Shaping a nanobody against a NifU N-terminal domain

How does a binder grip a surface where charged and greasy side chains lie side by side? The target, a eukaryotic NIF system FeS cluster assembly protein with a NifU N-terminal domain, offers strands that mix lysines and glutamines with leucine, valine and phenylalanine. Covering the nonpolar groups releases water, but any polar group buried along with them needs a new partner.

The target sequence is MTFIHFCLTLFQGLVGAPACGDVMKLQIQVDPETGVITETKFKTFGCGSAIASSSVATEWIKGKHVDEVLNIKNTDIAAHLKLPPVKLHCSMLAEDAIHAAVSDWKVKQNATVNKVAIDQTL

The starting nanobody is QVQLVESGGGLVQAGGSLRLSCAASGFTEPIELMWWYRQAPGKEREWVAAIQAIGGSTWYADSVKGRFTISRDNAKNTVYLQMNSLKPEDTAVYYCNVDTYGLYEFSKDYWGQGTQVTVSA

Computed backbone of the complex, before any changes:
């Protein structure tokens, strides 16, 4: 119980170019023992397609291992929502947010592992 | 206790300027993002601008780019929205929103009460 409170469980990505005007913040909660995404939260500004893409993406990743969600592609989201070609960039925002959140998880996990490994070799 | 207090709204003629302020207090978690939203009568709340507390990255809705500038005073935990070249379609209640950076829990959504901006033709 107290051990789990020292592990980082929340990871996040903020994506969007200022020139494009679209922004998505995705937060994922990850079980530190299983690597499974237990909860998600998103906040998106953009057209309705961007909001819908964000919603679909966050539904799809819940309950999956963080490594599995990298297989979700914007084209899968776009096909599910039947997005016209001019709106495909909206689904890319959602894919990018997933990748950013997973990258945050990897960075924080690597920093923890490297610190423990360094301490053990000294 | 967390408080967000918006101020600086008012009545202004088209082409005029206003500066909104949002003072944040009582936060025990690090602030990550500060947002401005607005809601016109009969419309859904829409995003206007955001600023990242660390690094200072900013984002703007297309409808306000080049006219609005978001900025932050780190010492006072205050975010500002400088609104120039105001148009009647900018008329709305403007809300401040703060996202905190969580390491163990989702960020909590904190909202102010809003400040009315009215732009007359």
């Amino acid at each position: 119980m107290t051990f789990i409170h020292f592990c980082l469980t929340l990871f996040q990505g903020l994506v969007g170019a200022p020139a494009c005007g679209d922004v998505m913040k995705l937060q994922i909660q990850v079980d530190p023992e299983t690597g499974v995404i237990t909860e998600t939260k998103f906040k998106t500004f953009g057209c309705g397609s961007a909001i819908a893409s964000s919603s679909v993406a966050t539904e799809w990743i819940k309950g999956k291992h963080v490594d599995e969600v990298l297989n979700i592609k914007n084209t899968d989201i776009a096909a599910h929502l039947k997005l016209p070609p001019v709106k495909l960039h909206c689904s890319m925002l959602a894919e990018d947010a997933i990748h950013a959140a997973v990258s945050d998880w990897k960075v924080k996990q690597n920093a923890t592992v490297n610190k423990v490994a360094i301490d053990q070799t000294l | 206790q967390v408080q967000l207090v918006e101020s600086g709204g008012g009545l202004v003629q088209a082409g005029g300027s206003l500066r909104l302020s949002c003072a944040a207090s009582g936060f025990t978690e690090p602030i990550e993002l500060m947002w401005w939203y607005r809601q016109a009568p009969g419309k859904e709340r829409e995003w206007v601008a955001a600023i990242q507390a660390i690094g200072g990255s900013t984002w703007y809705a297309d409808s306000v780019k080049g006219r609005f500038t978001i900025s932050r005073d780190n010492a006072k935990n205050t975010v500002y929205l400088q609104m120039n070249s105001l148009k009647p379609e900018d008329t709305a209640v403007y809300y401040c929103n703060v996202d905190t950076y969580g390491l163990y829990e989702f960020s909590k959504d904190y909202w102010g009460q809003g400040t009315q901006v009215t732009v007359s033709a």

Residues are numbered sequentially along each chain, not by an antibody scheme. All structures and binding outcomes here are computed, not measured. Each trial makes substitutions in the reference, meaning the best design so far.

What would you expect from Met34Leu/Gln52Leu, when the binder's Met34 in CDR1 has no lasting target contact and Gln52 in CDR2 only grazes target Leu14? Expect roughly unchanged binding. Leu52 now rests against target Leu14, a sensible nonpolar pairing that seems to add little, while Leu34 stays out of contact. Neither substitution is kept.

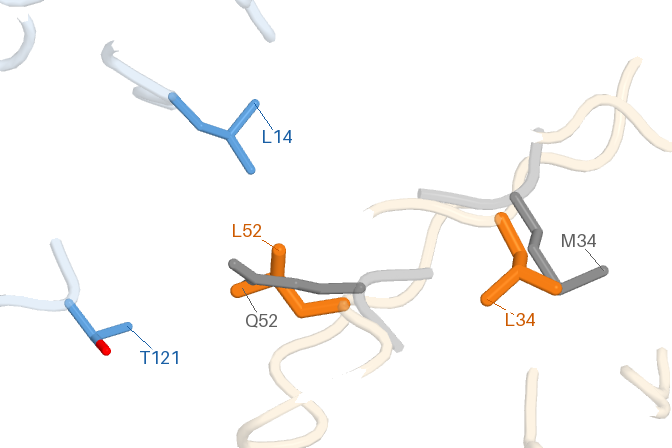
Gln52Leu and Met34Leu with target Leu14 and Thr121, showing old side chains in gray, new ones in orange and target residues in blue. Each close-up shows one of several predicted models, with close polar atoms joined by dashes; only those that persist from model to model count as bonds in the text.

Does the Tyr104Thr variant hold on more tightly, given that this CDR3 tyrosine lies against target Cys7 and Leu8 and makes a backbone hydrogen bond with target Gln29? Seemingly not; its predicted grip stays similar. Threonine only brushes target Cys7, Thr9, Leu10 and Gln29, suggesting that the tyrosine's contacts are dispensable. The reference stands.

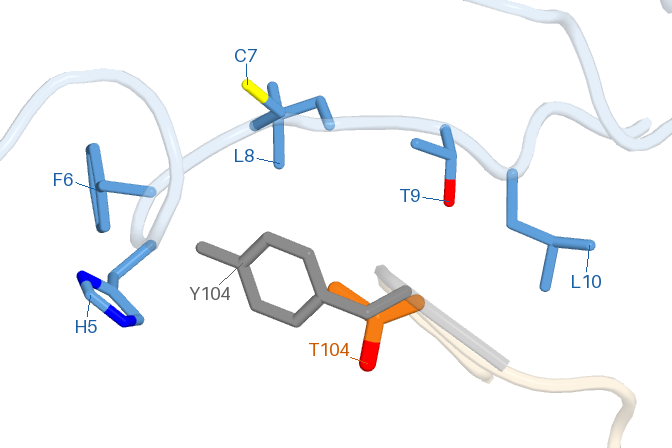
Tyr104Thr beside the target stretch from His5 to Leu10.

Would Phe106Gln, replacing a CDR3 ring that sits against target Leu10, Gln27, Glu39, Thr40 and Lys41, make the binder better? Probably not; the prediction is far worse, and the substitution is dropped. No reliable bound arrangement emerges, so new contacts cannot be described. Although much of this patch is polar, it likely needs a broad, flat group to cover the leucine and the carbon portions of its neighbors.

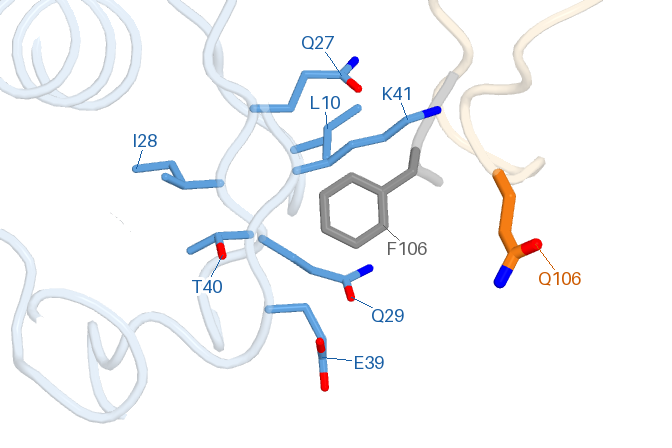
Phe106Gln laid onto the earlier design's pose, among target Leu10, Gln27, Glu39, Thr40 and Lys41.

Would you expect Phe106Trp/Ser107Phe to loosen the hold? It changes that same ring and the adjacent serine, which hydrogen bonds to target Gln27 and, through the backbone, to Gln27 and Lys41. No, the predicted hold tightens, and this becomes the reference.

Trp106 retains the old contacts and reaches target Gln29. Phe107 preserves the backbone bonds while spreading over target Lys25, Gln27, Lys41, Phe42 and Lys43. The binder's Gly102 and Glu105 also gain backbone bonds to target Gln27. Aromatic faces suit the long carbon stems of lysines, which may explain the gain, though neither substitution can be credited alone.

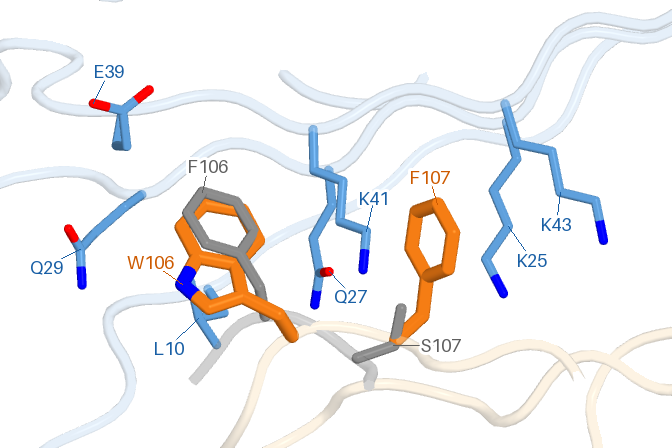
Phe106Trp/Ser107Phe with target Leu10, Lys25, Gln27, Gln29, Lys41 and Lys43.

What would you expect if Phe107Leu replaced the ring now lying across those target lysines? Expect weaker binding, likely. Leucine contacts only target Lys25 and Gln27, and the backbone bonds at binder positions 107 and 102 disappear. Being nonpolar is apparently not enough: the ring's breadth may help seat the loop. Phe107 stays.

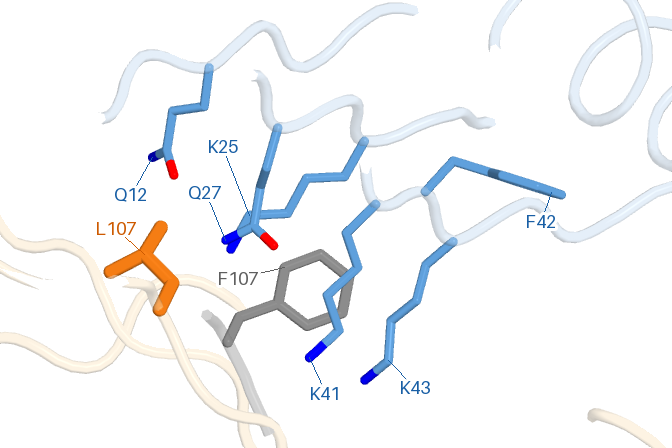
Phe107Leu with target Lys25, Gln27, Lys41, Phe42 and Lys43.

Does the Tyr101Trp/Trp106His variant hold on more tightly? In CDR3, Tyr101 touches target Gln12 and hydrogen bonds to target Lys108, while Trp106 covers the patch around target Leu10 and Thr40. Seemingly not; its predicted grip loosens greatly, and the pair is discarded. The model cannot place this binder with confidence. A smaller, more polar ring at 106 would echo the trouble with glutamine, but losing the tyrosine hydroxyl could also matter.

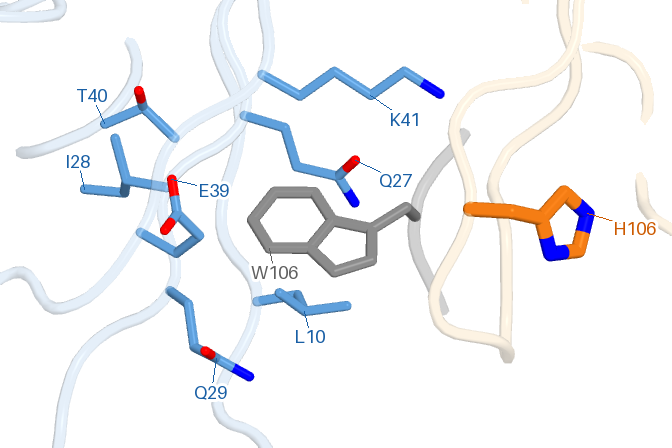
Trp106His laid onto the earlier design's pose, near target Leu10, Gln27, Gln29, Thr40 and Lys41.

Would Trp35Val, shrinking a CDR1 residue that leans on target Val23 and Phe45, make the binder better? Probably, yes: predicted binding improves, and the substitution is carried forward. Val35 touches only target Phe45, which the binder's Leu33 now reaches too. Perhaps the bulky tryptophan keeps neighboring residues from settling against that ring.

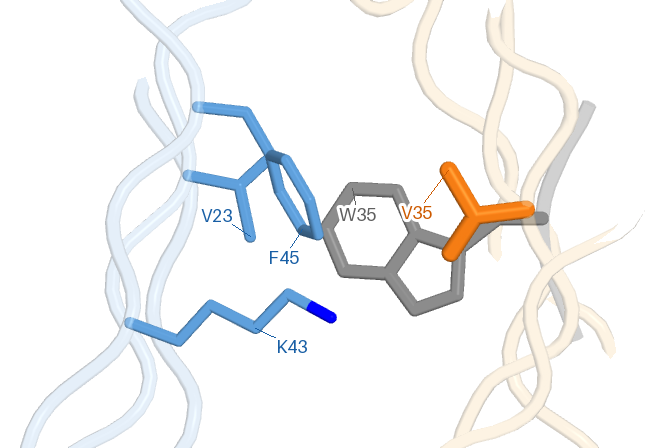
Trp35Val with target Val23, Lys43 and Phe45.

Would you expect Asn97Asp/Glu105Pro to loosen the hold, given that in CDR3 Asn97 hydrogen bonds to target Lys43 and Glu105 makes a backbone bond with target Gln27? Yes, the predicted hold loosens sharply, so the reference is unchanged. No trustworthy complex is obtained. Proline lacks an amide hydrogen and restricts the backbone, which could disturb the loop, while Asp97 adds charge close in sequence to the binder's Asp99. Either could be responsible.

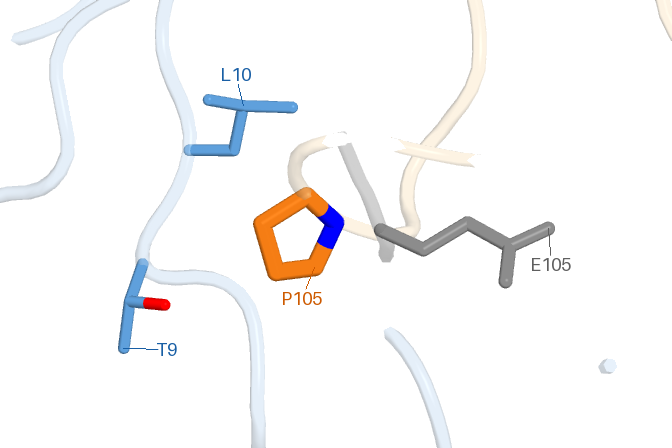
Glu105Pro near target Thr9 and Leu10.

What would you expect from Glu32Asp/Ala50Met, where Glu32 in CDR1 forms a salt bridge with target Lys25 and Ala50 in CDR2 has no persistent target contact? Expect stronger binding, probably, and both substitutions join the reference. Asp32 maintains the salt bridge and hydrogen bonds to target Gln12, while Met50 extends onto target Val23 and Phe45. The shorter acid may sit better, and flexible methionine may fill a nonpolar gap, but their shares cannot be separated.

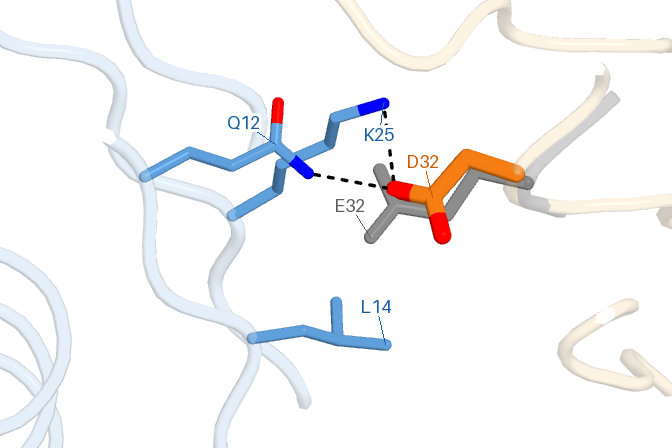
Glu32Asp with target Gln12, Leu14 and Lys25.

Does the Asp32Asn variant, which neutralizes the acid paired with target Lys25 and Gln12, hold on more tightly? Seemingly not; its predicted grip loosens. Asn32 hardly reaches target Lys25. The binder's Asp99 takes up a salt bridge with that lysine, but its Tyr101 loses the bond to target Lys108. Since asparagine and aspartate are nearly the same size, charge is probably what counts. Asp32 is retained.

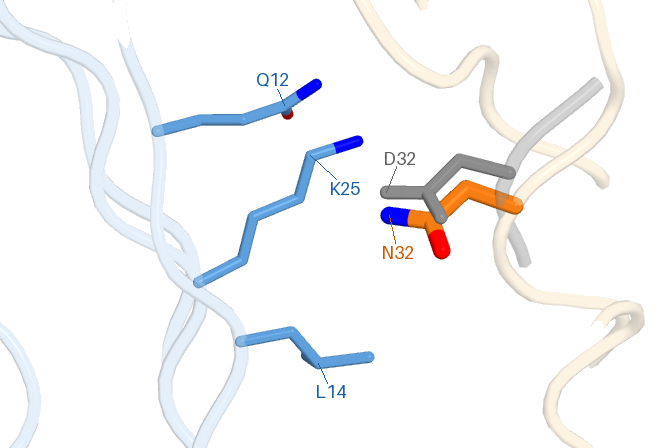
Asp32Asn with target Gln12, Leu14 and Lys25.

Would Asn97Arg/Leu103Val make the binder better, when Asn97 bonds to target Lys43 and Leu103, also in CDR3, rests on target Leu8? Probably not; it looks far worse in the prediction and is set aside. Arg97 brings positive charge against target Lys43, which loses its salt bridges to the binder's Asp99 and Asp109. Val103 merely skims target Leu8 and Leu10. Repulsion is a plausible cause, though the lost leucine packing may contribute.

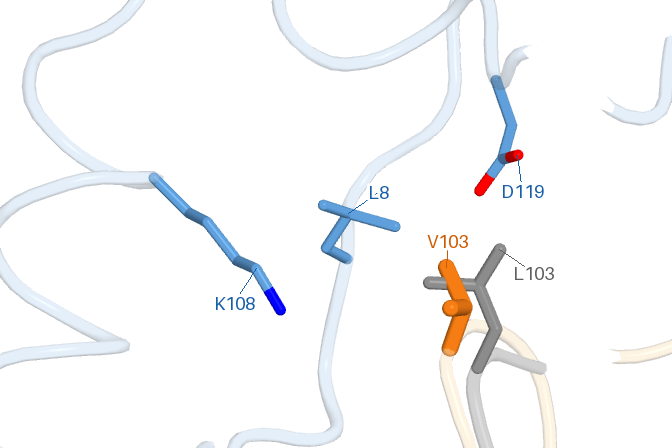
Leu103Val with target Leu8, Lys108 and Asp119.

Would you expect Tyr104Arg to loosen the hold, now that the tyrosine lies against just target Leu8? No, the predicted hold is about the same, and the reference keeps tyrosine. Arginine makes only glancing contact with target Leu10. Together with the threonine result, this suggests a peripheral position that tolerates very different side chains.

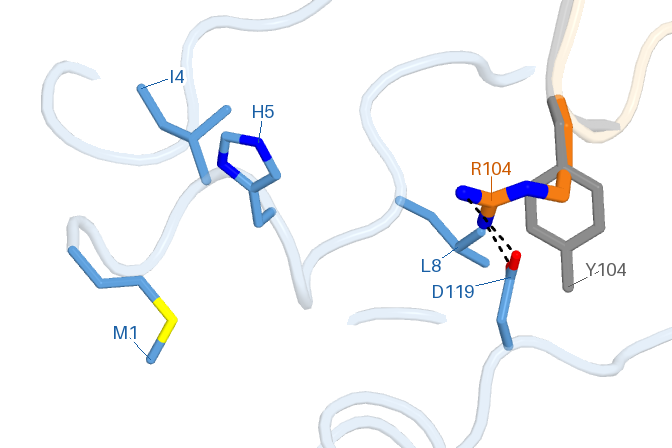
Tyr104Arg with target Met1, Ile4, His5, Leu8 and Asp119.

What would you expect from Val35Asn/Phe107Trp, with Val35 touching target Phe45 and Phe107 spanning target Lys25, Gln27, Lys41, Phe42 and Lys43? Expect roughly unchanged binding, so neither is adopted. Asn35 still meets target Phe45. Trp107 preserves the backbone bonds and adds a hydrogen bond to target Gln27, but loses contact with Phe42. A compact residue at 35 and a broad ring at 107 may be sufficient, although opposing effects could be canceling.

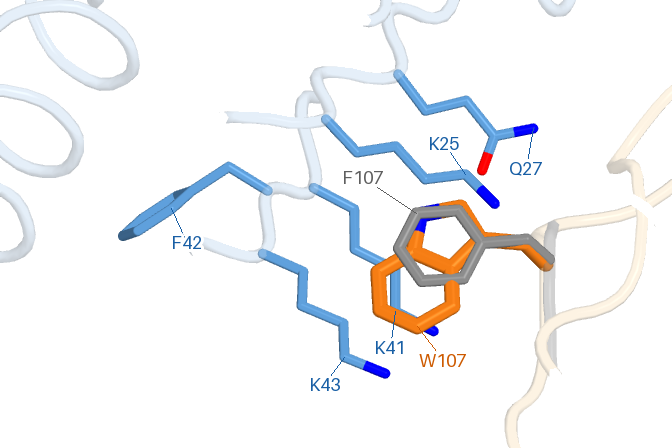
Phe107Trp with target Lys25, Gln27, Lys41, Phe42 and Lys43.

Does the Phe107Asp variant hold on more tightly, with an acid replacing the ring among target Lys25, Lys41 and Lys43? Seemingly not; its predicted grip is far weaker, and Phe107 remains. Aspartate does form a salt bridge with target Lys25, but most of the packing goes, as do the backbone bonds from binder positions 107 and 102 to target Gln27. An ion pair, costly to strip of water, apparently cannot replace the ring's coverage.

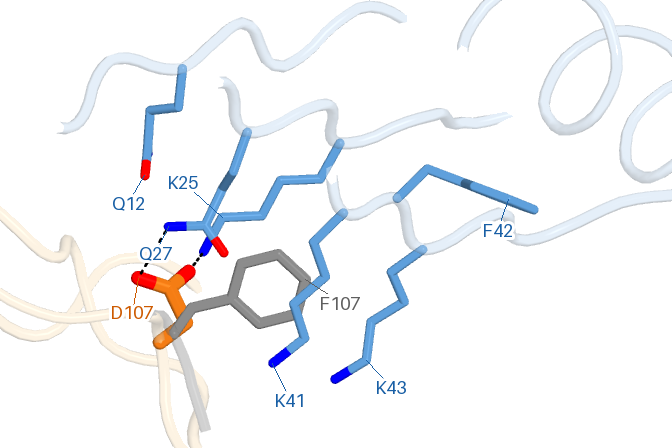
Phe107Asp with target Lys25, Gln27, Lys41, Phe42 and Lys43.

Would Asp99Tyr, replacing a CDR3 acid that lies against target Lys43 and forms a salt bridge with it, make the binder better? Probably, yes: binding is predicted to improve, and this becomes the reference. Tyr99 contacts both target Lys43 and Phe45, and the binder's Tyr101 gains hydrogen bonds with target Gln12 and, through the backbone, Lys25. Covering a lysine stem and an adjacent ring seems to outweigh losing the salt bridge and the bond between binder Asn97 and target Lys43.

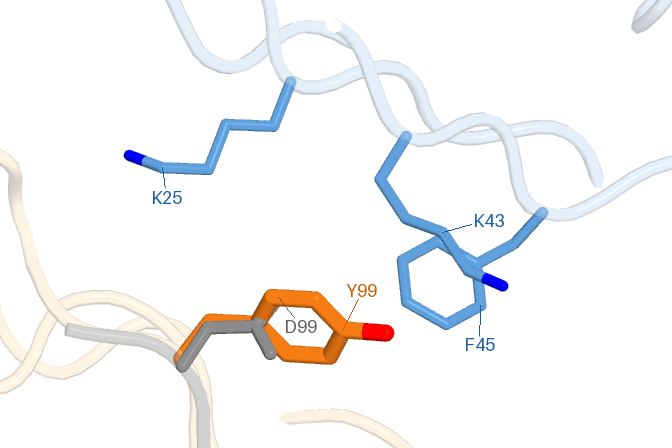
Asp99Tyr with target Lys25, Lys43 and Phe45.

The best design overall carries Glu32Asp/Trp35Val/Ala50Met/Asp99Tyr/Phe106Trp/Ser107Phe. It is predicted to bind far better than the start, with a confidently modelled interface.

Its sequence is QVQLVESGGGLVQAGGSLRLSCAASGFTEPIDLMVWYRQAPGKEREWVAMIQAIGGSTWYADSVKGRFTISRDNAKNTVYLQMNSLKPEDTAVYYCNVYTYGLYEWFKDYWGQGTQVTVSA

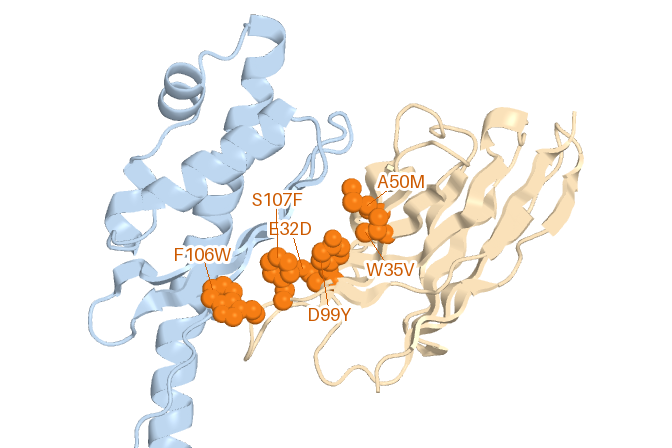
The whole final complex, with the target in pale blue, the binder in pale orange and side chains that differ from the start as orange spheres.

What, then, does this target want? The predictions favor aromatic CDR3 side chains lying across its strands: a large ring at binder position 106 over target Leu10 and Glu39 to Lys41, phenylalanine or perhaps tryptophan at 107 among the lysines, and tyrosine at 99 against target Lys43 and Phe45. Backbone bonds to target Gln27 and Lys41 accompany this packing. Around target Val23 and Phe45, they favor a compact residue at binder position 35 and possibly methionine at 50. An acid is preferred at 32, facing target Lys25, while 104 is permissive.

The predictions argue against glutamine at binder position 106, leucine or aspartate at 107, and removing the charge at 32. Histidine at 106, tryptophan at 101, proline at 105, valine at 103 and either charge at 97 are suspect, but appear only in paired substitutions. A nearby target lysine does not automatically call for an acid, since at 99 and 107 the modelled interface does better with a ring.